An exposed tryptophan, held in a loop beside two prolines, is the most distinctive feature of this site on the UPF0146 protein Mhun_0915. It offers a binder a broad aromatic face, and the neighboring surface mixes greasy side chains, an arginine and open loop backbone. The binder was a nanobody, a single antibody domain that makes contact mainly through three loops, CDR1 to CDR3.

Every structure and every binding outcome below was computed from models of the two proteins together; none was measured.

Target sequence: MSGYKYIETAIARFIAGRYRSVIEVGAGTNLHTANLLFRTGILIRCVDIIDPPLNSWIPYVKDDVSDPEPGLYQGCDCIYAIRPVEEMIPPLIRLAHSVHADLVVYHLGFEGAARPAPLPGCEVPLHIYVKN

Starting nanobody: QVQLQESGGGLVQAGGSLRLTCALSERIDRVSRLGWFRQPPGKEREFVASLSVRLGLTHYTDSVKGRFTISRDNAENTLYLQMNSLKTEDTAVYYCAAYALGPSDDFGPTIYWGQGTQVTVSS

Co-folded model of the target and the binder:
Amino acid sequence: MSGYKYIETAIARFIAGRYRSVIEVGAGTNLHTANLLFRTGILIRCVDIIDPPLNSWIPYVKDDVSDPEPGLYQGCDCIYAIRPVEEMIPPLIRLAHSVHADLVVYHLGFEGAARPAPLPGCEVPLHIYVKN
Amino acid sequence: QVQLQESGGGLVQAGGSLRLTCALSERIDRVSRLGWFRQPPGKEREFVASLSVRLGLTHYTDSVKGRFTISRDNAENTLYLQMNSLKTEDTAVYYCAAYALGPSDDFGPTIYWGQGTQVTVSS
């Protein structure tokens, strides 16, 4: 029985198995992966340009990754993004480099020679754009 | 399984302070996250504060920021909630919670609840 949230659970499993302090960028309103990582104690916060969801018990901050508040991203070893729009990729790369974090992205449809291949052995197409 | 037992609730006047205590049956360094929730009269249980054990980071719901402090004592296996500048709106049953591996093979920690302690703030 594949259930709802199969993709989000697979992402959470990969992240929790590899990283110790993580931030989701572009979190939107689907917080299933973040909730799983929150329960493991490794989620620092979620970030999006939208206002945080009301009554969210997950730490959630409004910030624009193209002009980031640097203190919001310190202390993580991984930034991850789930289905970001393609124009978010370059600023995410710059951000990850600036804070010395890996950048892990879930996406299906990006094309291009510079795009990293999906990770082998992962149930869903995860890509490491920055490795430190 | 983690067992949790709250204490320290009671009646207090607005503007006063109260410290809640939660004893855990499991070592704090063996759980992933600790938290406090509350259920006001006639309302659903709502988030108050949490603490990542690994990261030491705290998070608070907006209405308690600056007034409440979550903390722990690993040696005493105890979680605390210091509540200052109490308001009548803080009246609720307060529950401590811990996220720890459950009996299931499913991903991720399961949440375990205490039985609750009543806090009543009078004007």
């Amino acid at each position: 029985m594949s259930g709802y949230k199969y993709i989000e659970t697979a992402i959470a499993r990969f992240i929790a198995g590899r990283y110790r302090s993580v931030i989701e960028v572009g979190a939107g309103t689907n917080l299933h992966t973040a909730n799983l990582l929150f329960r493991t104690g490794i989620l620092i916060r979620c970030v999006d340009i939208i206002d945080p969801p009301l009554n969210s018990w997950i730490p959630y901050v409004k910030d624009d990754v193209s002009d980031p508040e640097p203190g919001l991203y310190q202390g993580c070893d991984c930034i991850y993004a789930i289905r970001p729009v393609e124009e978010m990729i370059p600023p995410l790369i710059r951000l990850a480099h600036s804070v010395h974090a890996d950048l892990v992205v879930y996406h299906l449809g990006f094309e291009g020679a510079a795009r990293p291949a999906p990770l082998p052995g992962c149930e869903v197409p995860l890509h490491i754009y920055v490795k430190n | 399984q983690v067992q949790l037992q709250e204490s320290g609730g009671g009646l207090v006047q607005a503007g006063g302070s109260l410290r809640l205590t939660c004893a855990l049956s499991e070592r704090i360094d063996r759980v992933s996250r600790l938290g406090w929730f509350r259920q006001p009269p006639g309302k659903e249980r709502e988030f108050v504060a949490s603490l990542s054990v690994r990261l030491g980071l705290t998070h608070y719901t907006d209405s308690v920021k600056g007034r409440f402090t979550i903390s722990r004592d690993n040696a005493e296996n105890t979680l605390y909630l210091q509540m200052n500048s109490l308001k009548t709106e803080d009246t609720a049953v307060y529950y401590c919670a811990a996220y720890a591996l459950g009996p299931s093979d499913d991903f991720g920690p399961t949440i375990y609840w205490g039985q609750g302690t009543q806090v009543t703030v009078s004007s």

Residues were numbered sequentially along each chain, not by an antibody scheme. The tryptophan is target Trp57. In the starting model, binder Phe37, Phe47 and His59 packed against it. Binder Ser32, Arg33 and Ser52 hydrogen-bonded through their side chains to the target backbone at Arg39, Phe38 and Gly41. Binder Phe107, in CDR3, lay among target Ala12, Arg13, Ala16, Leu36 and Thr40. Each variant was compared with the best design so far, called the template.

## Variant 1: Ser32Lys/Ser52Val/Leu55Thr/Tyr99Glu

This variant carried one substitution in CDR1, two in CDR2 and one in CDR3. Predicted binding was far weaker, and the template was kept. In the template, Ser32 and Ser52 hydrogen-bonded to the backbone of target Arg39 and Gly41, Leu55 packed on Ser21 and Ile42, and Tyr99 lay on Arg39. The variant's model settled on no reliable arrangement, so its own contacts could not be read. One likely factor was Val52, whose side chain cannot hydrogen-bond to Gly41, but the four changes were not separated.

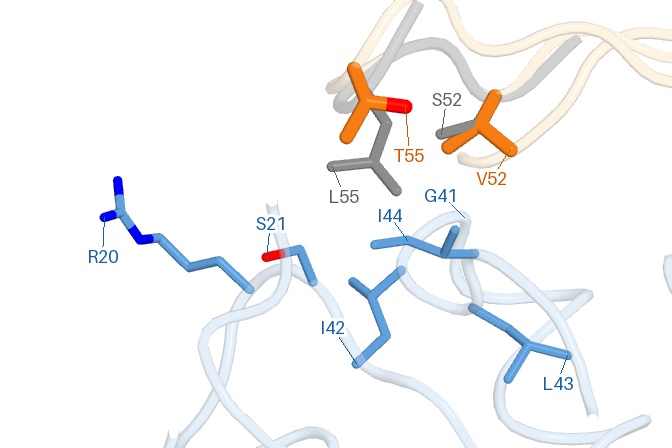
Close-up of Leu55Thr and Ser52Val near target Ser21, Gly41 and Ile42, with the old side chains gray, the new ones orange and the target's residues blue; the variant is laid onto the earlier design's pose. Only one of the repeated predictions is pictured each time, with dashes for its possible hydrogen bonds; the text goes by what most predictions agree on, which may be fewer bonds.

## Variant 2: Ser50Lys/Leu57Phe

Both substitutions fell in CDR2. The pair was computed to be strongly unfavorable, and the template stayed unchanged. Ser50 had made only slight contact with target Phe38, while Leu57 packed on Ile44. Again no dependable pose emerged. Lysine may have suited position 50 poorly because it brought a positive charge toward a greasy neighbor. The effect of Phe57 could not be told apart from it.

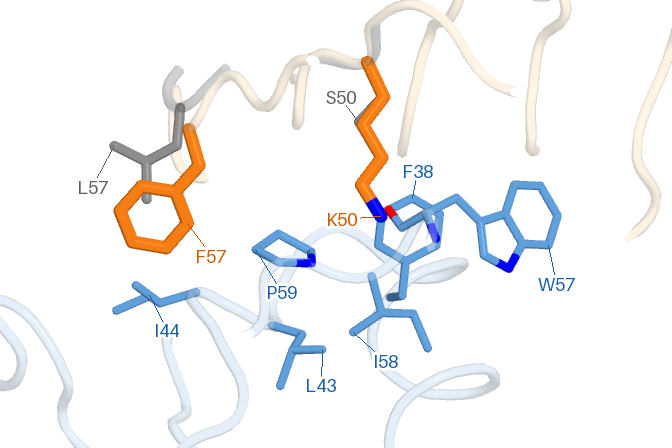
Close-up of Ser50Lys and Leu57Phe near target Phe38, Ile44 and Trp57, with the variant laid onto the earlier design's pose.

## Variant 3: Ser32Glu/Ser52Tyr

Here the two hydrogen-bonding serines of CDR1 and CDR2 were replaced together. Predicted affinity fell by a large margin, so neither substitution was carried forward. The template's Ser32 bonded to the Arg39 backbone and packed on Thr40; its Ser52 bonded to the Gly41 backbone and packed there too. The model gave no trustworthy placement for either replacement. Tyrosine is much bulkier than serine, and position 52 may have lacked room for it.

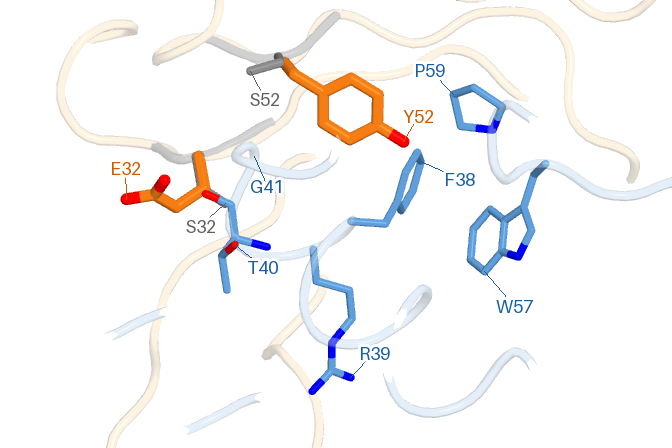
Close-up of Ser52Tyr and Ser32Glu near target Arg39, Thr40 and Gly41, with the variant laid onto the earlier design's pose.

## Variant 4: Leu57Val/Phe107Asn

This variant shortened a CDR2 side chain and replaced the large CDR3 aromatic with a small polar one. Predicted binding was much weaker, and the template was retained. Phe107 had packed on target Ala12, Arg13, Ala16, Leu36 and Thr40. Asn107 kept none of that packing, though its backbone hydrogen-bonded to Arg39. Val57 only grazed Ile44. The binder also shifted: Arg33 and Ala97 gained packing on Trp57, while Arg33 lost its bond to the Phe38 backbone. Losing a large greasy side chain at 107 probably contributed, though Leu57Val was present as well.

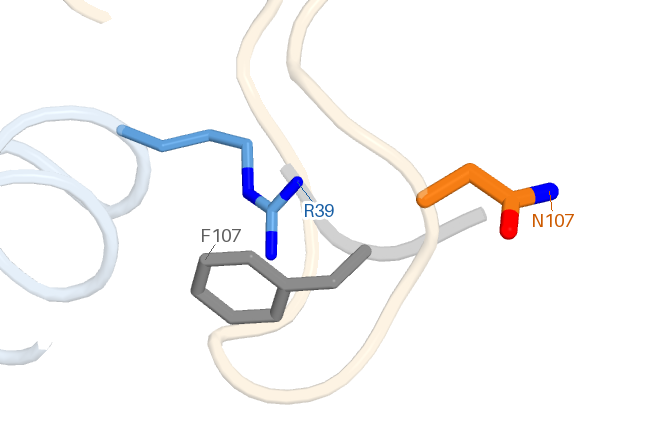
Close-up of Phe107Asn near target Arg39, with the old binder laid onto the new pose.

## Variant 5: Arg33His/Gly108Met

One substitution lay in CDR1 and the other in CDR3. The pair was computed to be favorable and became the new template. Arg33 had hydrogen-bonded to the backbone of target Phe38 and packed on that residue. His33 lost the bond in this model but packed on both Phe38 and Trp57. Gly108 had hardly met Arg39; Met108 made a hydrogen bond to it through its own backbone. The pose shifted, and Phe47 exchanged its packing on Trp57 for packing and a backbone hydrogen bond at Asn55. The flat aromatic ring of histidine plausibly suited Phe38 and Trp57, but the gain belonged to the pair.

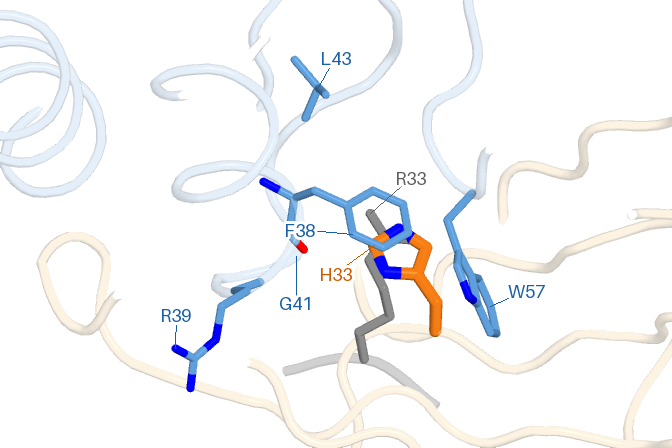
Close-up of Arg33His near target Phe38 and Trp57.

## Variant 6: Ser32Arg/Ser52Asn/Leu101Tyr/Pro109Ala

Four substitutions were made, one in CDR1, one in CDR2 and two in CDR3. Predicted affinity rose, and all four entered the template. Ser32 had packed on target Arg39; Arg32 instead packed on Thr40 and hydrogen-bonded to its backbone. Asn52 restored a side-chain bond to the Gly41 backbone, where Ser52 had made only light contact. Ala109 packed on Arg39, which Pro109 had scarcely met. Tyr101, by contrast, lost the packing of Leu101 on Thr40. Longer polar side chains at 32 and 52 may have reached the loop backbone better, but no single change earned the credit.

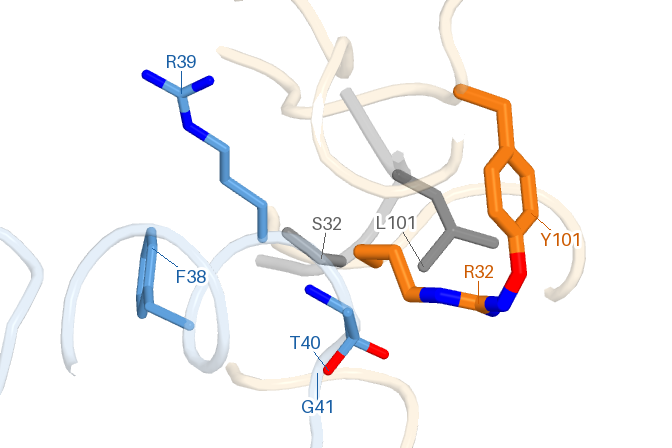
Close-up of Ser32Arg and Leu101Tyr near target Arg39, Thr40 and Gly41.

## Variant 7: Leu57Phe/Phe107Leu

This variant enlarged a greasy side chain in CDR2 and reduced one in CDR3. Predicted binding was far weaker, and the template did not change. Phe57 still packed on target Ile44. Leu107 kept Leu36 and Thr40 but lost Thr9, Ala12 and Arg13, along with the backbone hydrogen bond to Arg39 that Phe107 had made. Arg54 also lost its bond to the Thr40 backbone. Leucine is greasy but smaller than phenylalanine, so it probably filled the space at 107 less fully.

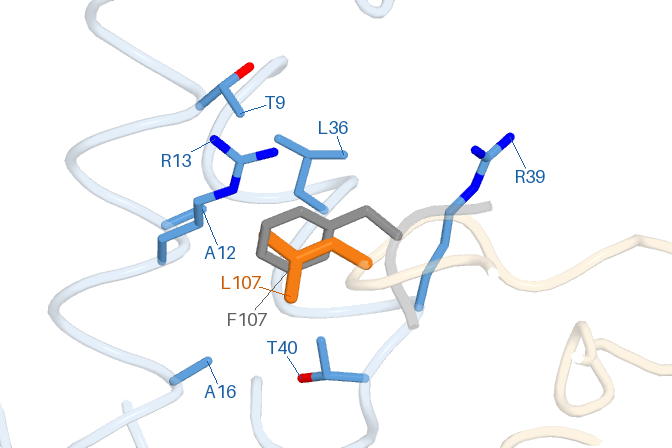
Close-up of Phe107Leu near target Thr9, Ala12, Arg13, Leu36 and Thr40.

## Variant 8: His33Met/Asn52Trp/Leu57Val/Phe107Tyr

The substitutions touched all three CDRs. Together they were computed to be strongly unfavorable, and none was kept. In the template, His33 hydrogen-bonded to the Phe38 backbone and packed on Phe38 and Trp57, Asn52 bonded to the Gly41 backbone, Leu57 packed on Ile44, and Phe107 held its broad set of contacts. No reliable pose replaced them. Tryptophan is far larger than asparagine and may not have fitted at 52, but four simultaneous changes left the cause open.

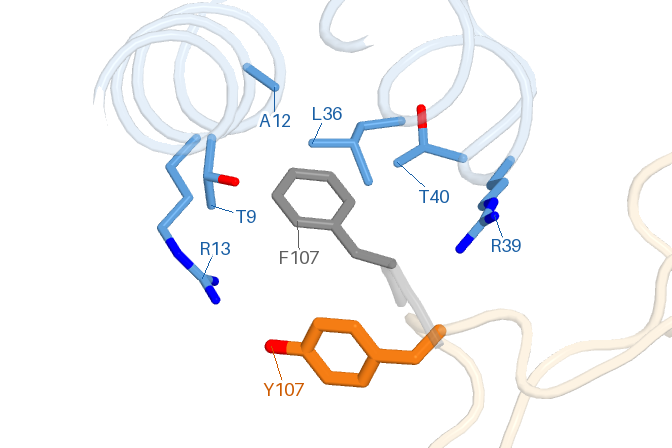
Close-up of Phe107Tyr near target Ala12, Arg13, Leu36 and Thr40, with the variant laid onto the earlier design's pose.

## Variant 9: Tyr99Leu/Ile111Thr

Both substitutions lay in CDR3. Predicted affinity was essentially unchanged, and the template kept Tyr99 and Ile111. Leu99 packed on target Phe38, Arg39 and Trp57, just as Tyr99 had, and Thr111 remained against Trp57. Elsewhere, His59 lost its bond to the Ser56 backbone and its packing on Trp57. Leucine is greasy enough to rest on Phe38 and Trp57, which may explain why the aromatic ring was not missed.

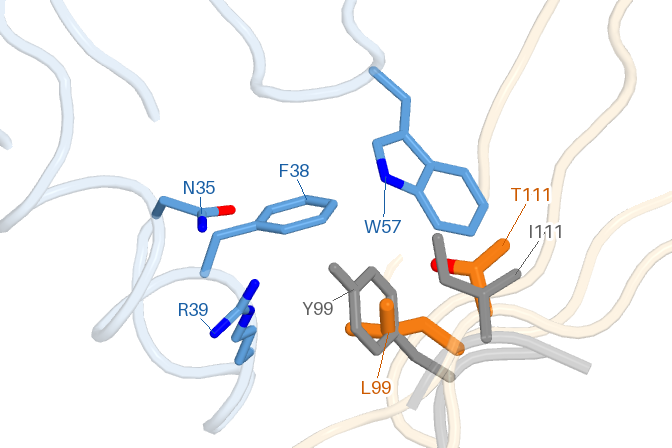
Close-up of Tyr99Leu and Ile111Thr near target Phe38, Arg39 and Trp57.

## Variant 10: Arg32Pro/Leu57Phe

Proline replaced the CDR1 arginine, and phenylalanine again replaced Leu57 in CDR2. Predicted binding weakened greatly, so the template stood. Arg32 had packed on target Thr40 and bonded to its backbone; Pro32 only brushed Arg39, Thr40 and Gly41. Phe57 held on to Ile44. Proline's side chain cannot hydrogen-bond, a likely part of the loss, although Leu57Phe may have shared in it.

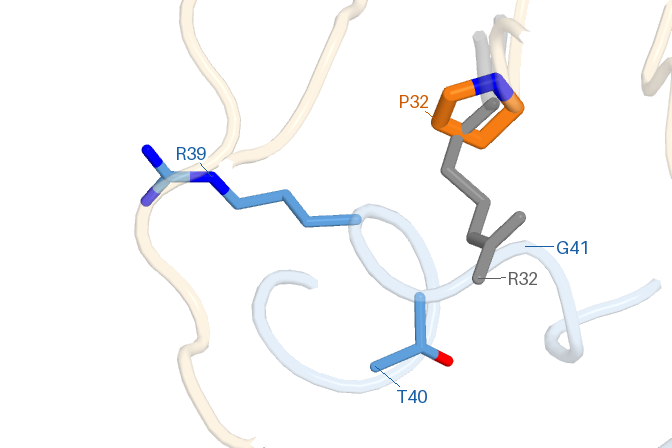
Close-up of Arg32Pro near target Arg39, Thr40 and Gly41.

## Variant 11: Asn52Gln/Asp106Thr

This variant lengthened a CDR2 amide side chain and removed a negative charge from CDR3. It was computed to be strongly unfavorable, and the template was retained. Gln52 kept the bond to the Gly41 backbone and added one to Leu43. Asp106 had lightly touched target Arg39 and Thr40; Thr106 made no lasting contact. Arg32 and Arg54 both lost their bonds to the Thr40 backbone, and Arg54 turned to Arg20. The greater length of glutamine may have disturbed these neighbors, but the contacts did not settle which substitution mattered.

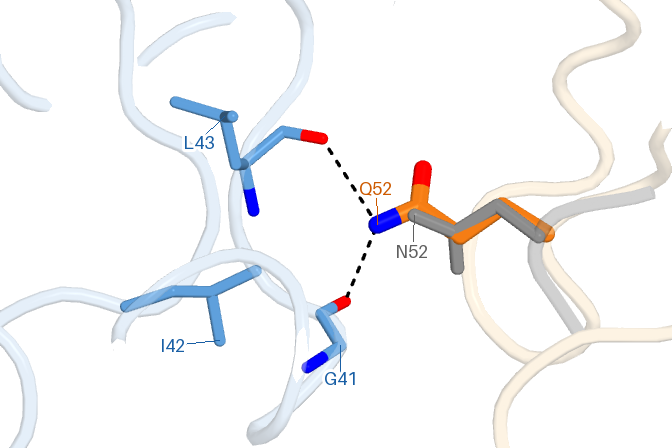
Close-up of Asn52Gln near target Gly41, Ile42 and Leu43.

## Variant 12: Leu34Ile/Gly35Ser/Tyr99Arg/Phe107Trp

Two substitutions lay in CDR1 and two in CDR3. Predicted affinity dropped sharply, and none was carried forward. Leu34 and Gly35 had made only marginal contact with target Trp57, whereas Tyr99 and Phe107 packed widely. The model offered no dependable pose. Arginine's charge was probably a poor match for the greasy surfaces of Phe38 and Trp57 at position 99, yet the other three changes could not be excluded.

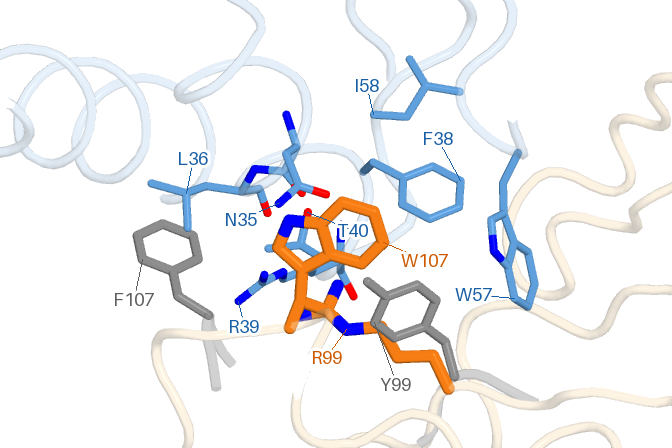
Close-up of Phe107Trp and Tyr99Arg near target Leu36, Phe38, Arg39 and Trp57, with the variant laid onto the earlier design's pose.

## Variant 13: Ala97Trp/Phe107Asp

Both CDR3 substitutions were drastic: a small side chain became very large, and a large greasy one became small and charged. Predicted binding was far weaker, leaving the template as it was. Trp97 still packed on target Trp57, as Ala97 had. Asp107 lost every contact Phe107 had made, and the pose shifted, with His33 leaving Trp57. A charged side chain was likely a poor substitute for a greasy one at 107, though Trp97 may have added to the loss.

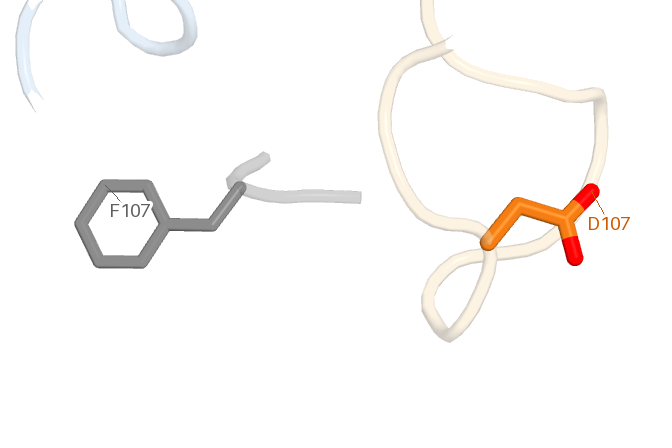
Close-up of Phe107Asp, with the old binder laid onto the new pose and no target residue close enough to be drawn.

## Variant 14: His59Val/Tyr99His

One substitution was in CDR2, the other in CDR3. The pair was computed to be strongly unfavorable, and the template remained in place. Val59 kept its packing on target Pro59 but lost Trp57 and the bond to the Ser56 backbone. His99 kept Phe38, Arg39 and Trp57. The contacts did not fully explain the fall, because variant 9 had lost the same His59 contacts without a predicted penalty.

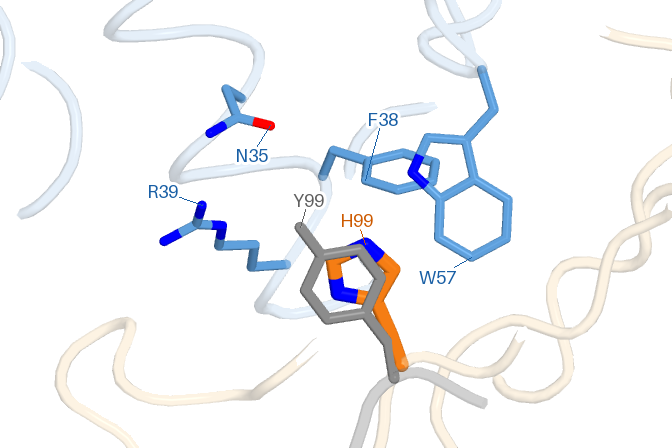
Close-up of Tyr99His near target Phe38, Arg39 and Trp57.

## Variant 15: Asp106Gln/Phe107Asp

These substitutions were neighbors in CDR3. Predicted affinity fell heavily, and the template was kept. Gln106 lost the light touch of Asp106 on target Arg39 and Thr40, and Asp107 again made no lasting contact. His59 also came away from Trp57 and Ser56. The loss of greasy packing at 107 was again the likeliest factor, now with a different partner substitution.

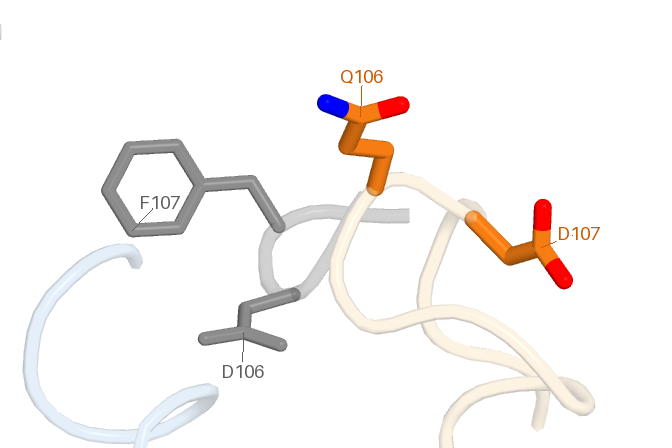
Close-up of Phe107Asp and Asp106Gln, with the old binder laid onto the new pose and no target residue close enough to be drawn.

## Variant 16: Ile28Asp/Tyr99Leu

One substitution lay in CDR1, and the CDR3 change had been seen before beside Ile111Thr. Predicted binding was stronger, and both substitutions entered the template. Neither Ile28 nor Asp28 made steady contact with the target. Leu99 again matched Tyr99 on Phe38, Arg39 and Trp57. Arg32 gained packing on Gly41, Tyr101 on Thr40, and Phe47 a backbone hydrogen bond to Asn55, while Leu55 lost Ser21 and Gly41. The contacts did not show which substitution brought the gain.

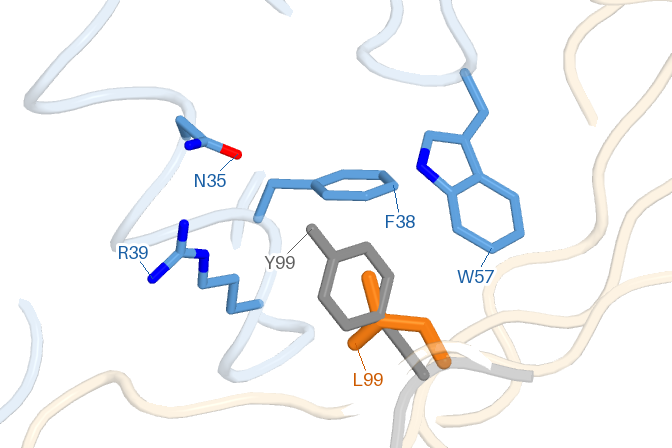
Close-up of Tyr99Leu near target Phe38, Arg39 and Trp57.

## The final design

Variant 16 was the overall best, with predicted binding far stronger than the starting design's. It carried Ile28Asp, Ser32Arg, Arg33His, Ser52Asn, Tyr99Leu, Leu101Tyr, Gly108Met and Pro109Ala.

Final nanobody: QVQLQESGGGLVQAGGSLRLTCALSERDDRVRHLGWFRQPPGKEREFVASLNVRLGLTHYTDSVKGRFTISRDNAENTLYLQMNSLKTEDTAVYYCAALAYGPSDDFMATIYWGQGTQVTVSS

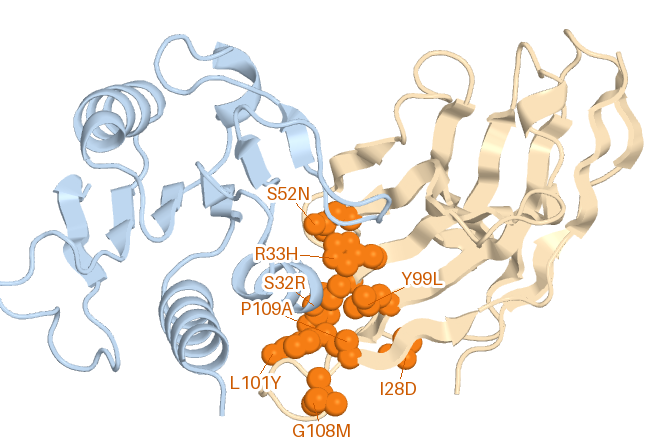
The whole final complex, with the target pale blue, the binder pale orange and the side chains that differ from the start shown as orange spheres.

## What this target wants from a binder

The predictions most consistently favored phenylalanine at binder position 107, packed among target Thr9, Ala12, Arg13, Leu36 and Thr40. Asparagine, leucine, tyrosine, tryptophan and aspartate all came with large predicted losses, always alongside other substitutions.

Around target Phe38 and Trp57, they favored histidine at 33 and a greasy side chain at 99, where leucine and tyrosine both served. Glutamate, arginine and histidine at 99 appeared only in variants that fell. Phe47 and His59 also met Trp57, though His59's contacts there were not always needed.

Along the backbone of target Thr40 and Gly41, arginine at 32 and asparagine at 52 were favored as hydrogen-bonding side chains. Valine, tyrosine, tryptophan and glutamine at 52 all accompanied losses, as did lysine, glutamate and proline at 32. Leucine at 57, against Ile44, was safer than phenylalanine or valine, although neither was tested alone.

The computed results therefore advise against small or charged side chains at 107, charge at 99 and bulk at 52. The benefits of Asp28, Tyr101, Met108 and Ala109 remain unassigned, since each arrived with other changes.